Scientist: The target is an FG-GAP repeat-containing protein from Flavobacterium: MKKHFLNICLLFAFSISYSQNETTFLQKDKSEFKVSFADHFETLKIKNTKTKQVQIIKNLEASITGKQSNLEVNDFNFDGFTDFASFHTDDGMGVYTIYEIFIFNPKTKQFERLNFPAGFSPKCDMFCDVKIDKIKKTLTSNCRGGARNHTDVWKYNKNKKLILSKTQSY

The starting minibinder is: MSAQFYMRSKRRALRTAHSQGVRDRAEMEDIARQVIAQGAGGDPEEQLDERKARVVAEVEARRQ

This is the structural model for those sequences.
């Protein structure tokens, strides 16, 4: 049944199964990037499929127990260019994922790690279970501390710096 | 060291201990605390390989 479902819905299920360790996307400037993991999910390989140039990013956060990481393609800084993130399950309670976000620089045509902002008091000490709201232009991080859930809402200011807009606990 | 950098460093040390065969979480945590406490306050990226090596050495020492 699972294989037959994949064959009948393979056009749909194909993207689910084959985007976990590798993804390909078309950039707004018509460049095309293939992003994949290497070295047990600790390294990203980013290939520009048109120029054949390769960008290598090392020292990724990865599962403590060696579980796979995954890729998400999105516009994480709301500039209309396509970015991506790597994420994996937190090996503690396993109830949320840990994200690293990589922002496209259209001038260099390379991806740059979005550093976790300093000088704020977020409830989540990493980007966790990240959600994007393209209307409000917010990036939310969701984590659990003890019996409570926390949401940190990040926004970009006029200088294109990520700032903590609010935090909520449930 | 910032709280965010500490947590990233701790997670990397835990991962290295696990890759070396340590499975007891309390032991993994103890190895991570010991190795991070031994680190100098220097360039975080420069210390990553040194921390990995210290974790490997500490696991090996505990096997003796």
């Amino acid at each position: 049944m699972k294989k037959h479902f994949l064959n009948i819905c393979l056009l749909f299920a194909f993207s689910i199964s084959y985007s976990q360790n590798e993804t390909t996307f078309l950039q707004k400037d018509k460049s095309e990037f293939k992003v994949s993991f290497a070295d047990h999910f600790e390294t990203l390989k980013i290939k520009n499929t048109k120029t054949k140039q390769v960008q290598i990013i090392k020292n990724l956060e990865a599962s403590i127990t060696g579980k796979q990481s995954n890729l998400e393609v999105n516009d994480f800084n709301f500039d209309g260019f396509t970015d991506f993130a790597s994420f994996h399950t937190d090996d503690g309670m396993g109830v949320y994922t840990i994200y690293e976000i990589f922002i496209f620089n259209p001038k260099t045509k390379q991806f740059e790690r979005l550093n976790f902002p300093a000088g704020f008091s977020p409830k989540c000490d990493m980007f966790c279970d990240v959600k994007i709201d393209k209307i409000k232009k917010t990036l939310t991080s969701n984590c659990r501390g003890g019996a409570r859930n926390h949401t940190d809402v990040w926004k970009y200011n006029k200088n294109k710096k990520l700032i903590l807009s609010k935090t909520q606990s449930y | 060291m910032s709280a965010q950098f500490y947590m990233r460093s701790k997670r990397r040390a835990l991962r290295t201990a696990h890759s070396q065969g340590v499975r007891d979480r309390a032991e993994m945590e103890d190895i991570a605390r010991q190795v991070i406490a031994q680190g100098a306050g220097g360039d975080p990226e420069e210390q990553l390989d040194e921390r990995k090596a210290r974790v490997v050495a500490e696991v090996e020492a505990r096997r003796q």

All structures and binding outcomes here are computed, not measured.

Rate the binder mutations R to L at position 11 and H to T at 18: do they help, hurt, or neither?

Colleague: They hurt predicted binding badly, leaving no reliable pose. In helix 1, R11 forms salt bridges with target E61 and D90, hydrogen-bonds to H88 and lies against I64, I98 and M126. Binder H18 rests on target I64 and T65. Leucine cannot supply arginine's polar bonds, though either mutation could be responsible.

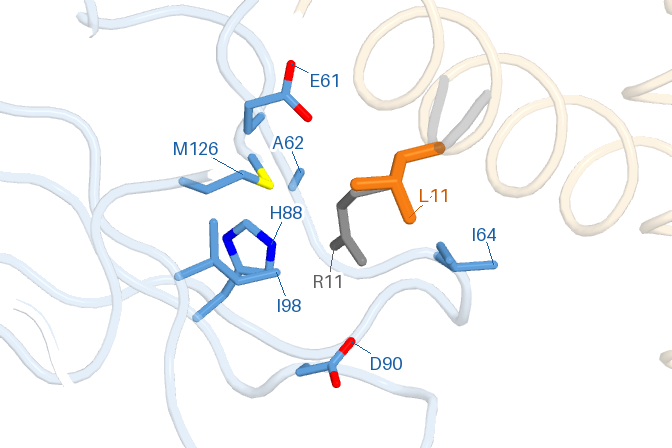
R to L at 11 is overlaid on the earlier pose, old side chain gray and new orange, with target residues including E61, H88 and D90 blue. These views use one predicted model apiece and draw its polar contacts as dashes; the discussion ignores those that don't recur across predictions.

Scientist: Classify Q to E at position 4, H to V at 18 and D to E at 43: enhancing, neutral, or detrimental?

Colleague: Strongly detrimental in the prediction, with no convincing complex. Q4, in helix 1, touches target F116, while the binder's loop residue D43 has no stable contact. Extra negative charge may suit this acidic surface poorly, and valine lacks histidine's ring.

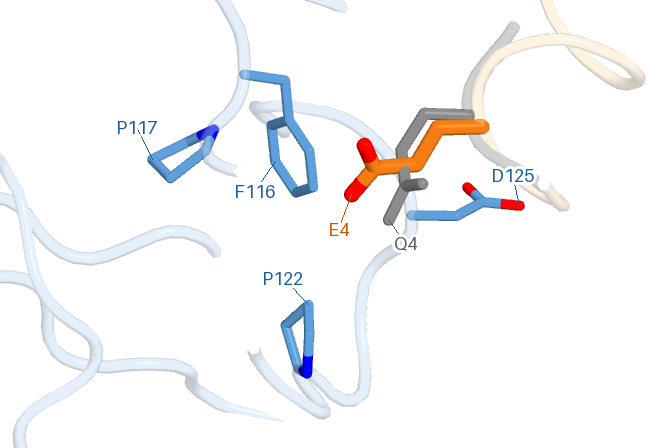
Q to E at 4 is overlaid on the earlier pose near target F116 and D125.

Scientist: Characterise R to L at position 8, R to N at 11 and R to E at 12.

Colleague: Predicted binding is severely impaired, and placement is uncertain. All three helix 1 arginines pair with target E61, and R8 also with target E100. Removing them and adding an acid probably turns attraction into repulsion.

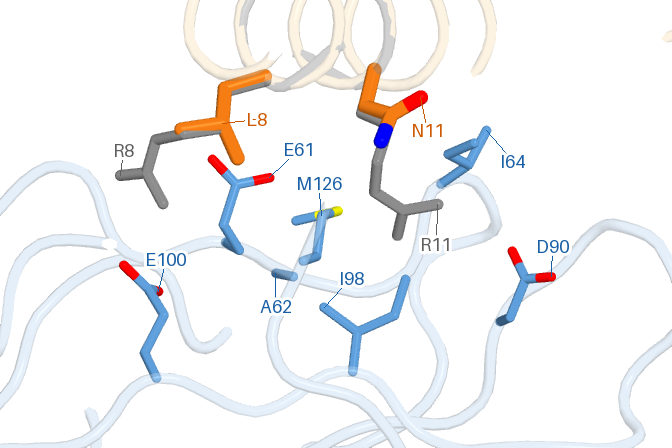
R to N at 11 and R to L at 8 are overlaid on the earlier pose near target E61, D90 and E100.

Scientist: Should R to S at position 11 with R to V at 15 be avoided?

Colleague: Yes, predicted binding drops sharply, with no dependable pose. R15, a helical turn beyond R11, pairs with target E42 and hydrogen-bonds to the backbone of H40 and S63. Short, uncharged replacements presumably sustain neither arginine's bonds.

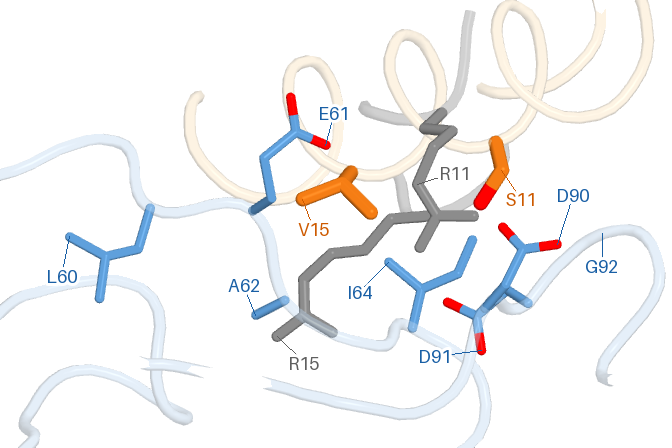
R to S at 11 and R to V at 15 appear with target E61, I64 and D90.

Scientist: Rate R to V at position 11, L to K at 14 and R to E at 25.

Colleague: They hurt greatly, and no clear binding mode is predicted. Besides removing R11, they put charge where helix 1's L14 meets the target's hydrophobic I64. R25, in helix 2, only grazes target I64 and D91.

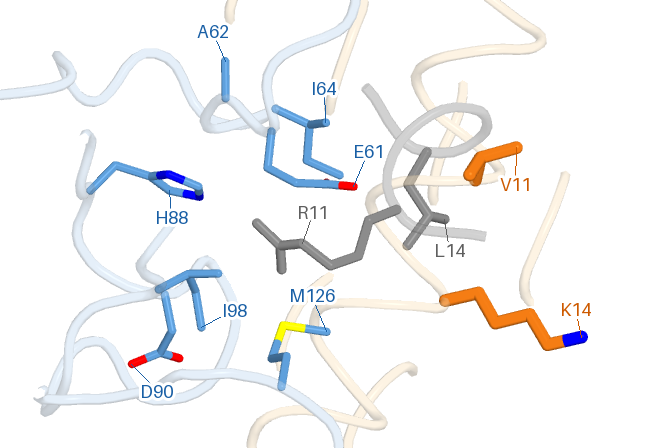
R to V at 11 and L to K at 14 appear with target I64 and D90.

Scientist: Classify M to H at position 7 with R to N at 11.

Colleague: Highly detrimental to modelled affinity, without a trustworthy pose. M7, in helix 1, lies against target D125, but losing R11 may be explanation enough.

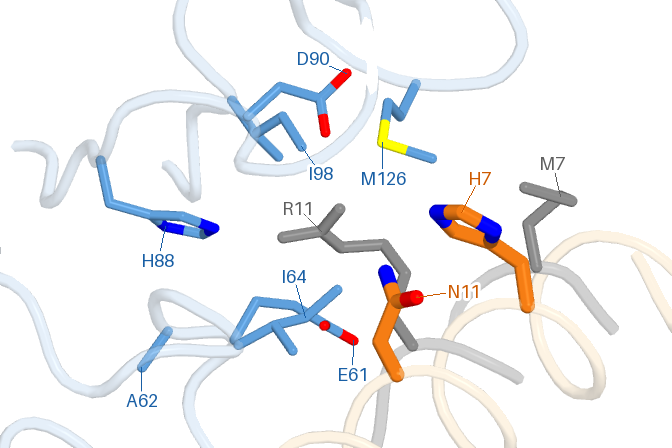
M to H at 7 and R to N at 11 appear with target D90 and M126.

Scientist: Characterise A to P at position 3 with L to M at 14.

Colleague: Predicted binding improves, making this the best design so far. Near the start of helix 1, P3 brushes target D125, where alanine has no lasting contact. M14 rests on target I64, as leucine does. Flexible methionine may fit better, but the contacts don't establish why this pair helps.

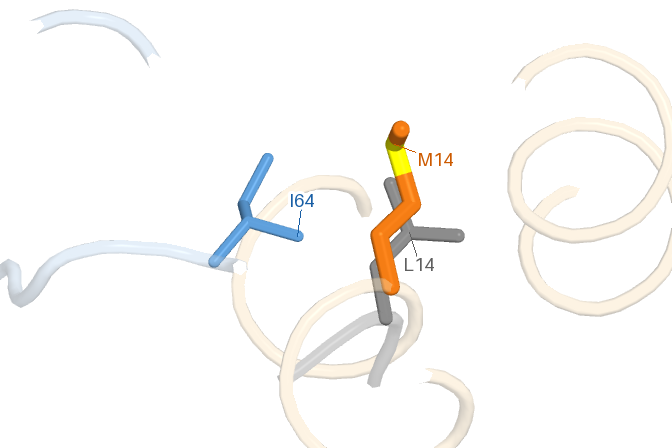
L to M at 14 appears with target I64.

Scientist: Building on that, should H to Y at position 18, E to D at 45 and L to I at 48 be avoided?

Colleague: No, they boost predicted binding, and this becomes the best design so far. Y18 keeps histidine's contacts with target I64 and T65, perhaps covering them better with its larger ring. In helix 3, I48 settles against target N59, which leucine only skims. The binder's loop residue D45 still grazes N59 and now also target R113. No mutation earns the credit alone.

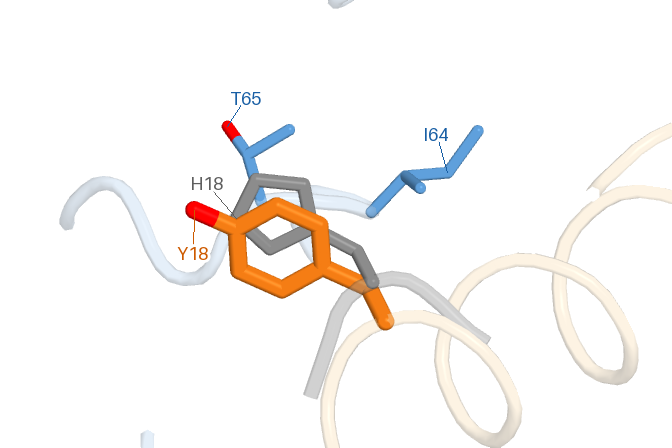
H to Y at 18 appears with target I64 and T65.

Scientist: With those carried forward, rate R to Q at position 11 plus D to T at 43.

Colleague: They hurt predicted binding severely. In the best design so far, R11 bonds to target D90, H88 and the A62 backbone, while lying against I64 and I98. Shorter, neutral glutamine makes only glancing contacts. Binder R15 also loses its bond to target H40 and its packing against E42 and A62, although binder D45 and K52 gain hydrogen bonds to target N59. Position 43 makes no stable contact either way, so losing R11 is the likelier cause.

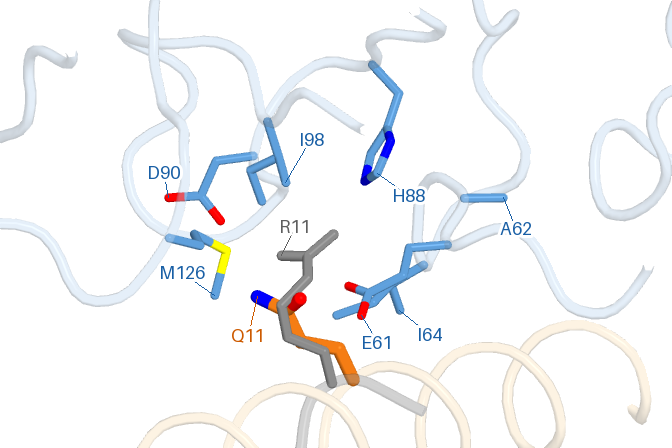
R to Q at 11 appears with target A62, H88 and D90.

Scientist: Classify S to T at position 9, R to Q at 11 and R to N at 12.

Colleague: Very detrimental, with no reliable complex predicted. S9, in helix 1, has no regular partner, but R12 bonds to target E61 and the N59 backbone. Losing two positive charges probably matters most.

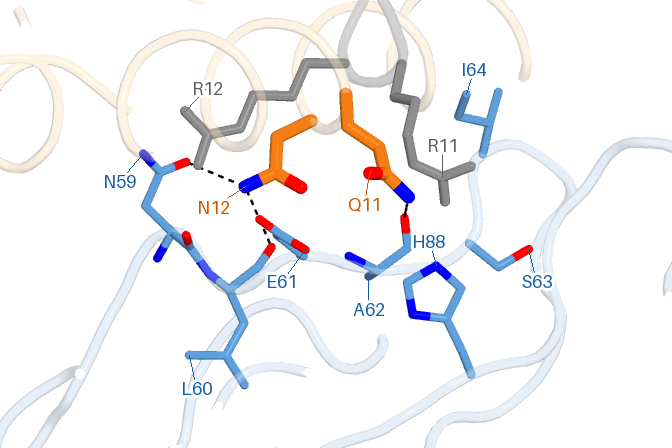
R to Q at 11 and R to N at 12 appear with target N59, E61 and H88.

Scientist: Characterise R to Q at position 11 with S to K at 19.

Colleague: Expected binding is greatly impaired. K19, in helix 1, gains a salt bridge to target E42 where serine has no steady partner. That apparently cannot compensate for Q11 merely brushing the arginine's site.

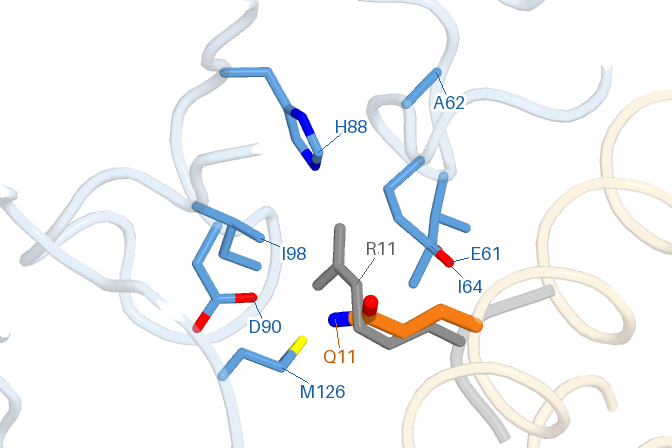
R to Q at 11 appears with target E61, I64 and D90.

Scientist: Should Y to V at position 18 with E to D at 46 be avoided?

Colleague: Yes, predicted binding falls steeply. V18 keeps target I64 but loses T65, and binder R15 slips off I64. Binder R12 also nears the like-charged target R113, though binder K52 gains a hydrogen bond to target N59. Loop position 46 has no stable contact before or after, which points toward the missing ring.

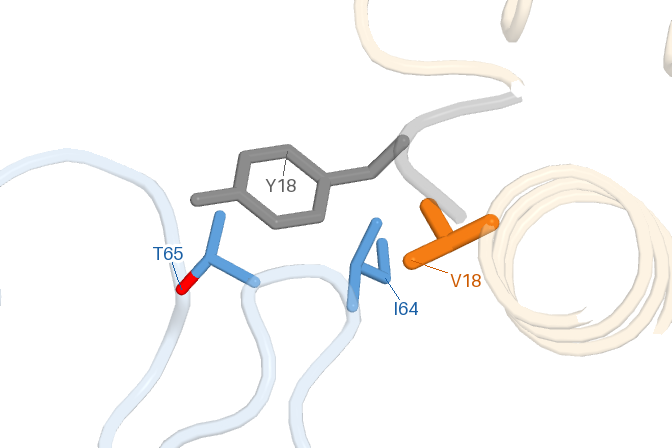
Y to V at 18 appears with target I64 and T65.

Scientist: Rate Y to D at position 18 with I to K at 48.

Colleague: They hurt modelled binding badly, leaving the pose unresolved. Charged side chains replace those resting on target I64, T65 and N59, and burying charge there is probably costly.

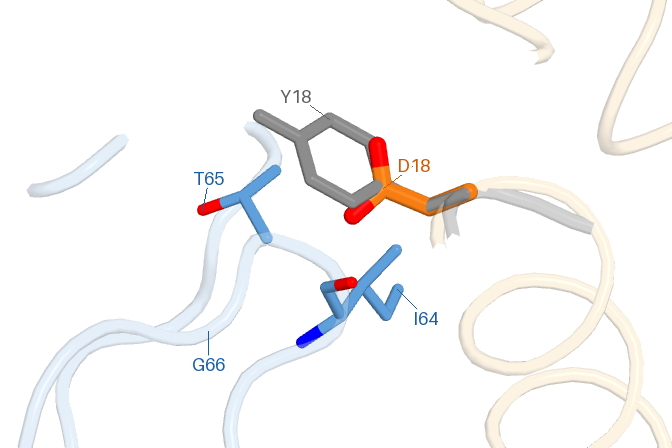
Y to D at 18 is overlaid on the earlier pose near target I64, T65 and G66.

Scientist: Classify just R to Q at position 11 and R to N at 12.

Colleague: Strongly detrimental in the prediction, with no settled pose even though S9 is retained. Neutral amides cannot replace the salt bridges to target D90 and E61, which likely explains it.

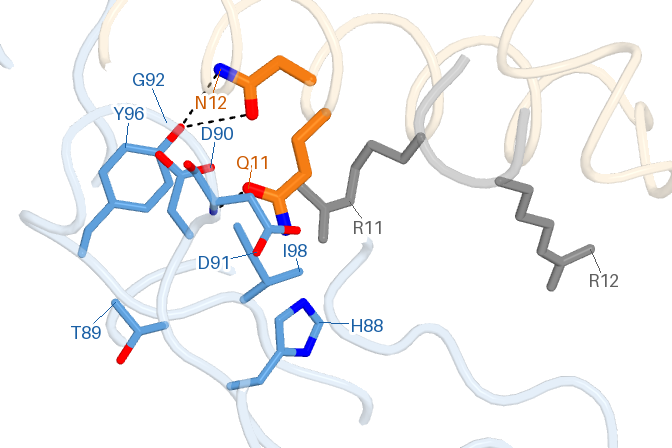
R to Q at 11 and R to N at 12 appear with target H88, D90 and I98.

Scientist: Characterise that same pair plus Q to E at position 38.

Colleague: Predicted binding is again far below the best design so far, with placement uncertain. Q38, in helix 2, has no lasting target contact, and glutamate there brings no evident rescue.

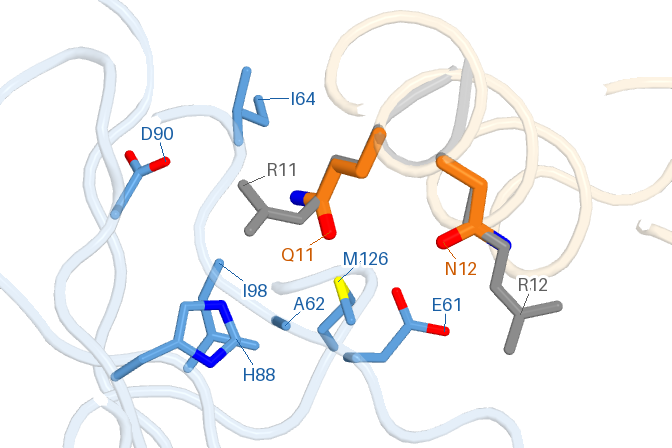
R to Q at 11 and R to N at 12 are overlaid on the earlier pose near target E61 and D90.

Scientist: Should R to N at position 12, S to K at 19 and E to L at 58 be avoided?

Colleague: Yes, predicted binding drops. N12 loses the bonds to target N59 and E61, while K19 pairs with target E42. Position 58, in helix 3, remains without a steady partner. Keeping R11 may explain why this mutant suffers less than those replacing both arginines.

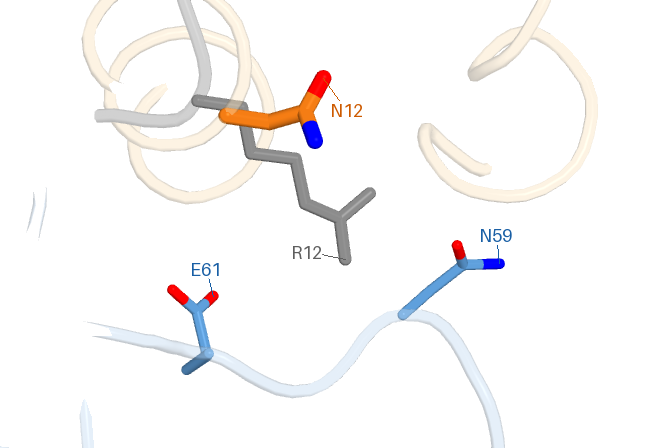
R to N at 12 appears with target N59 and E61.

Scientist: Which design is best overall?

Colleague: The mutant carrying P3, M14, Y18, D45 and I48 has a confidently modelled interface and is predicted to bind far better than the start: MSPQFYMRSKRRAMRTAYSQGVRDRAEMEDIARQVIAQGAGGDPDEQIDERKARVVAEVEARRQ

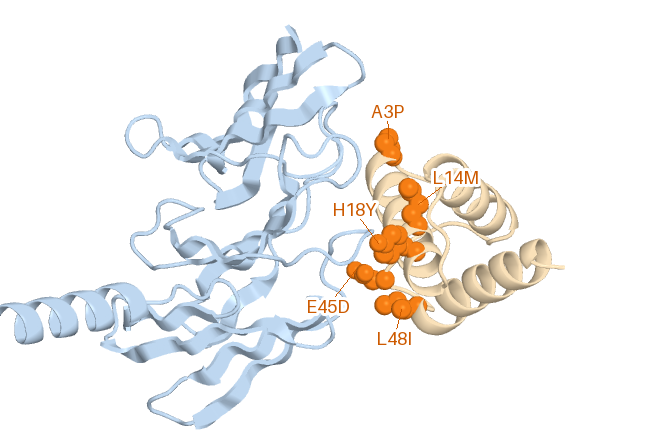
The final complex shows the target pale blue and the binder pale orange, with mutated side chains as orange spheres.

Scientist: What does this target want from a binder?

Colleague: The predictions favor an arginine-rich helix facing the target's acids: R11 reaching D90 and H88, R8 and R12 pairing with E61, and R15 with E42. The case is strongest for R11, since every mutant replacing it fares far worse, although none changes it alone.

They also favor a hydrophobic side chain at binder position 14 against target I64, and an aromatic ring at 18 over I64 and T65. Around these, binder Q4 and M7 cover target F116, D125 and M126, while binder I48 and K52 meet target N59 and E42. They argue against trading the arginines for shorter neutral or acidic residues, shrinking position 18, charging the packing positions, or relying on a salt bridge from position 19 to replace a lost arginine.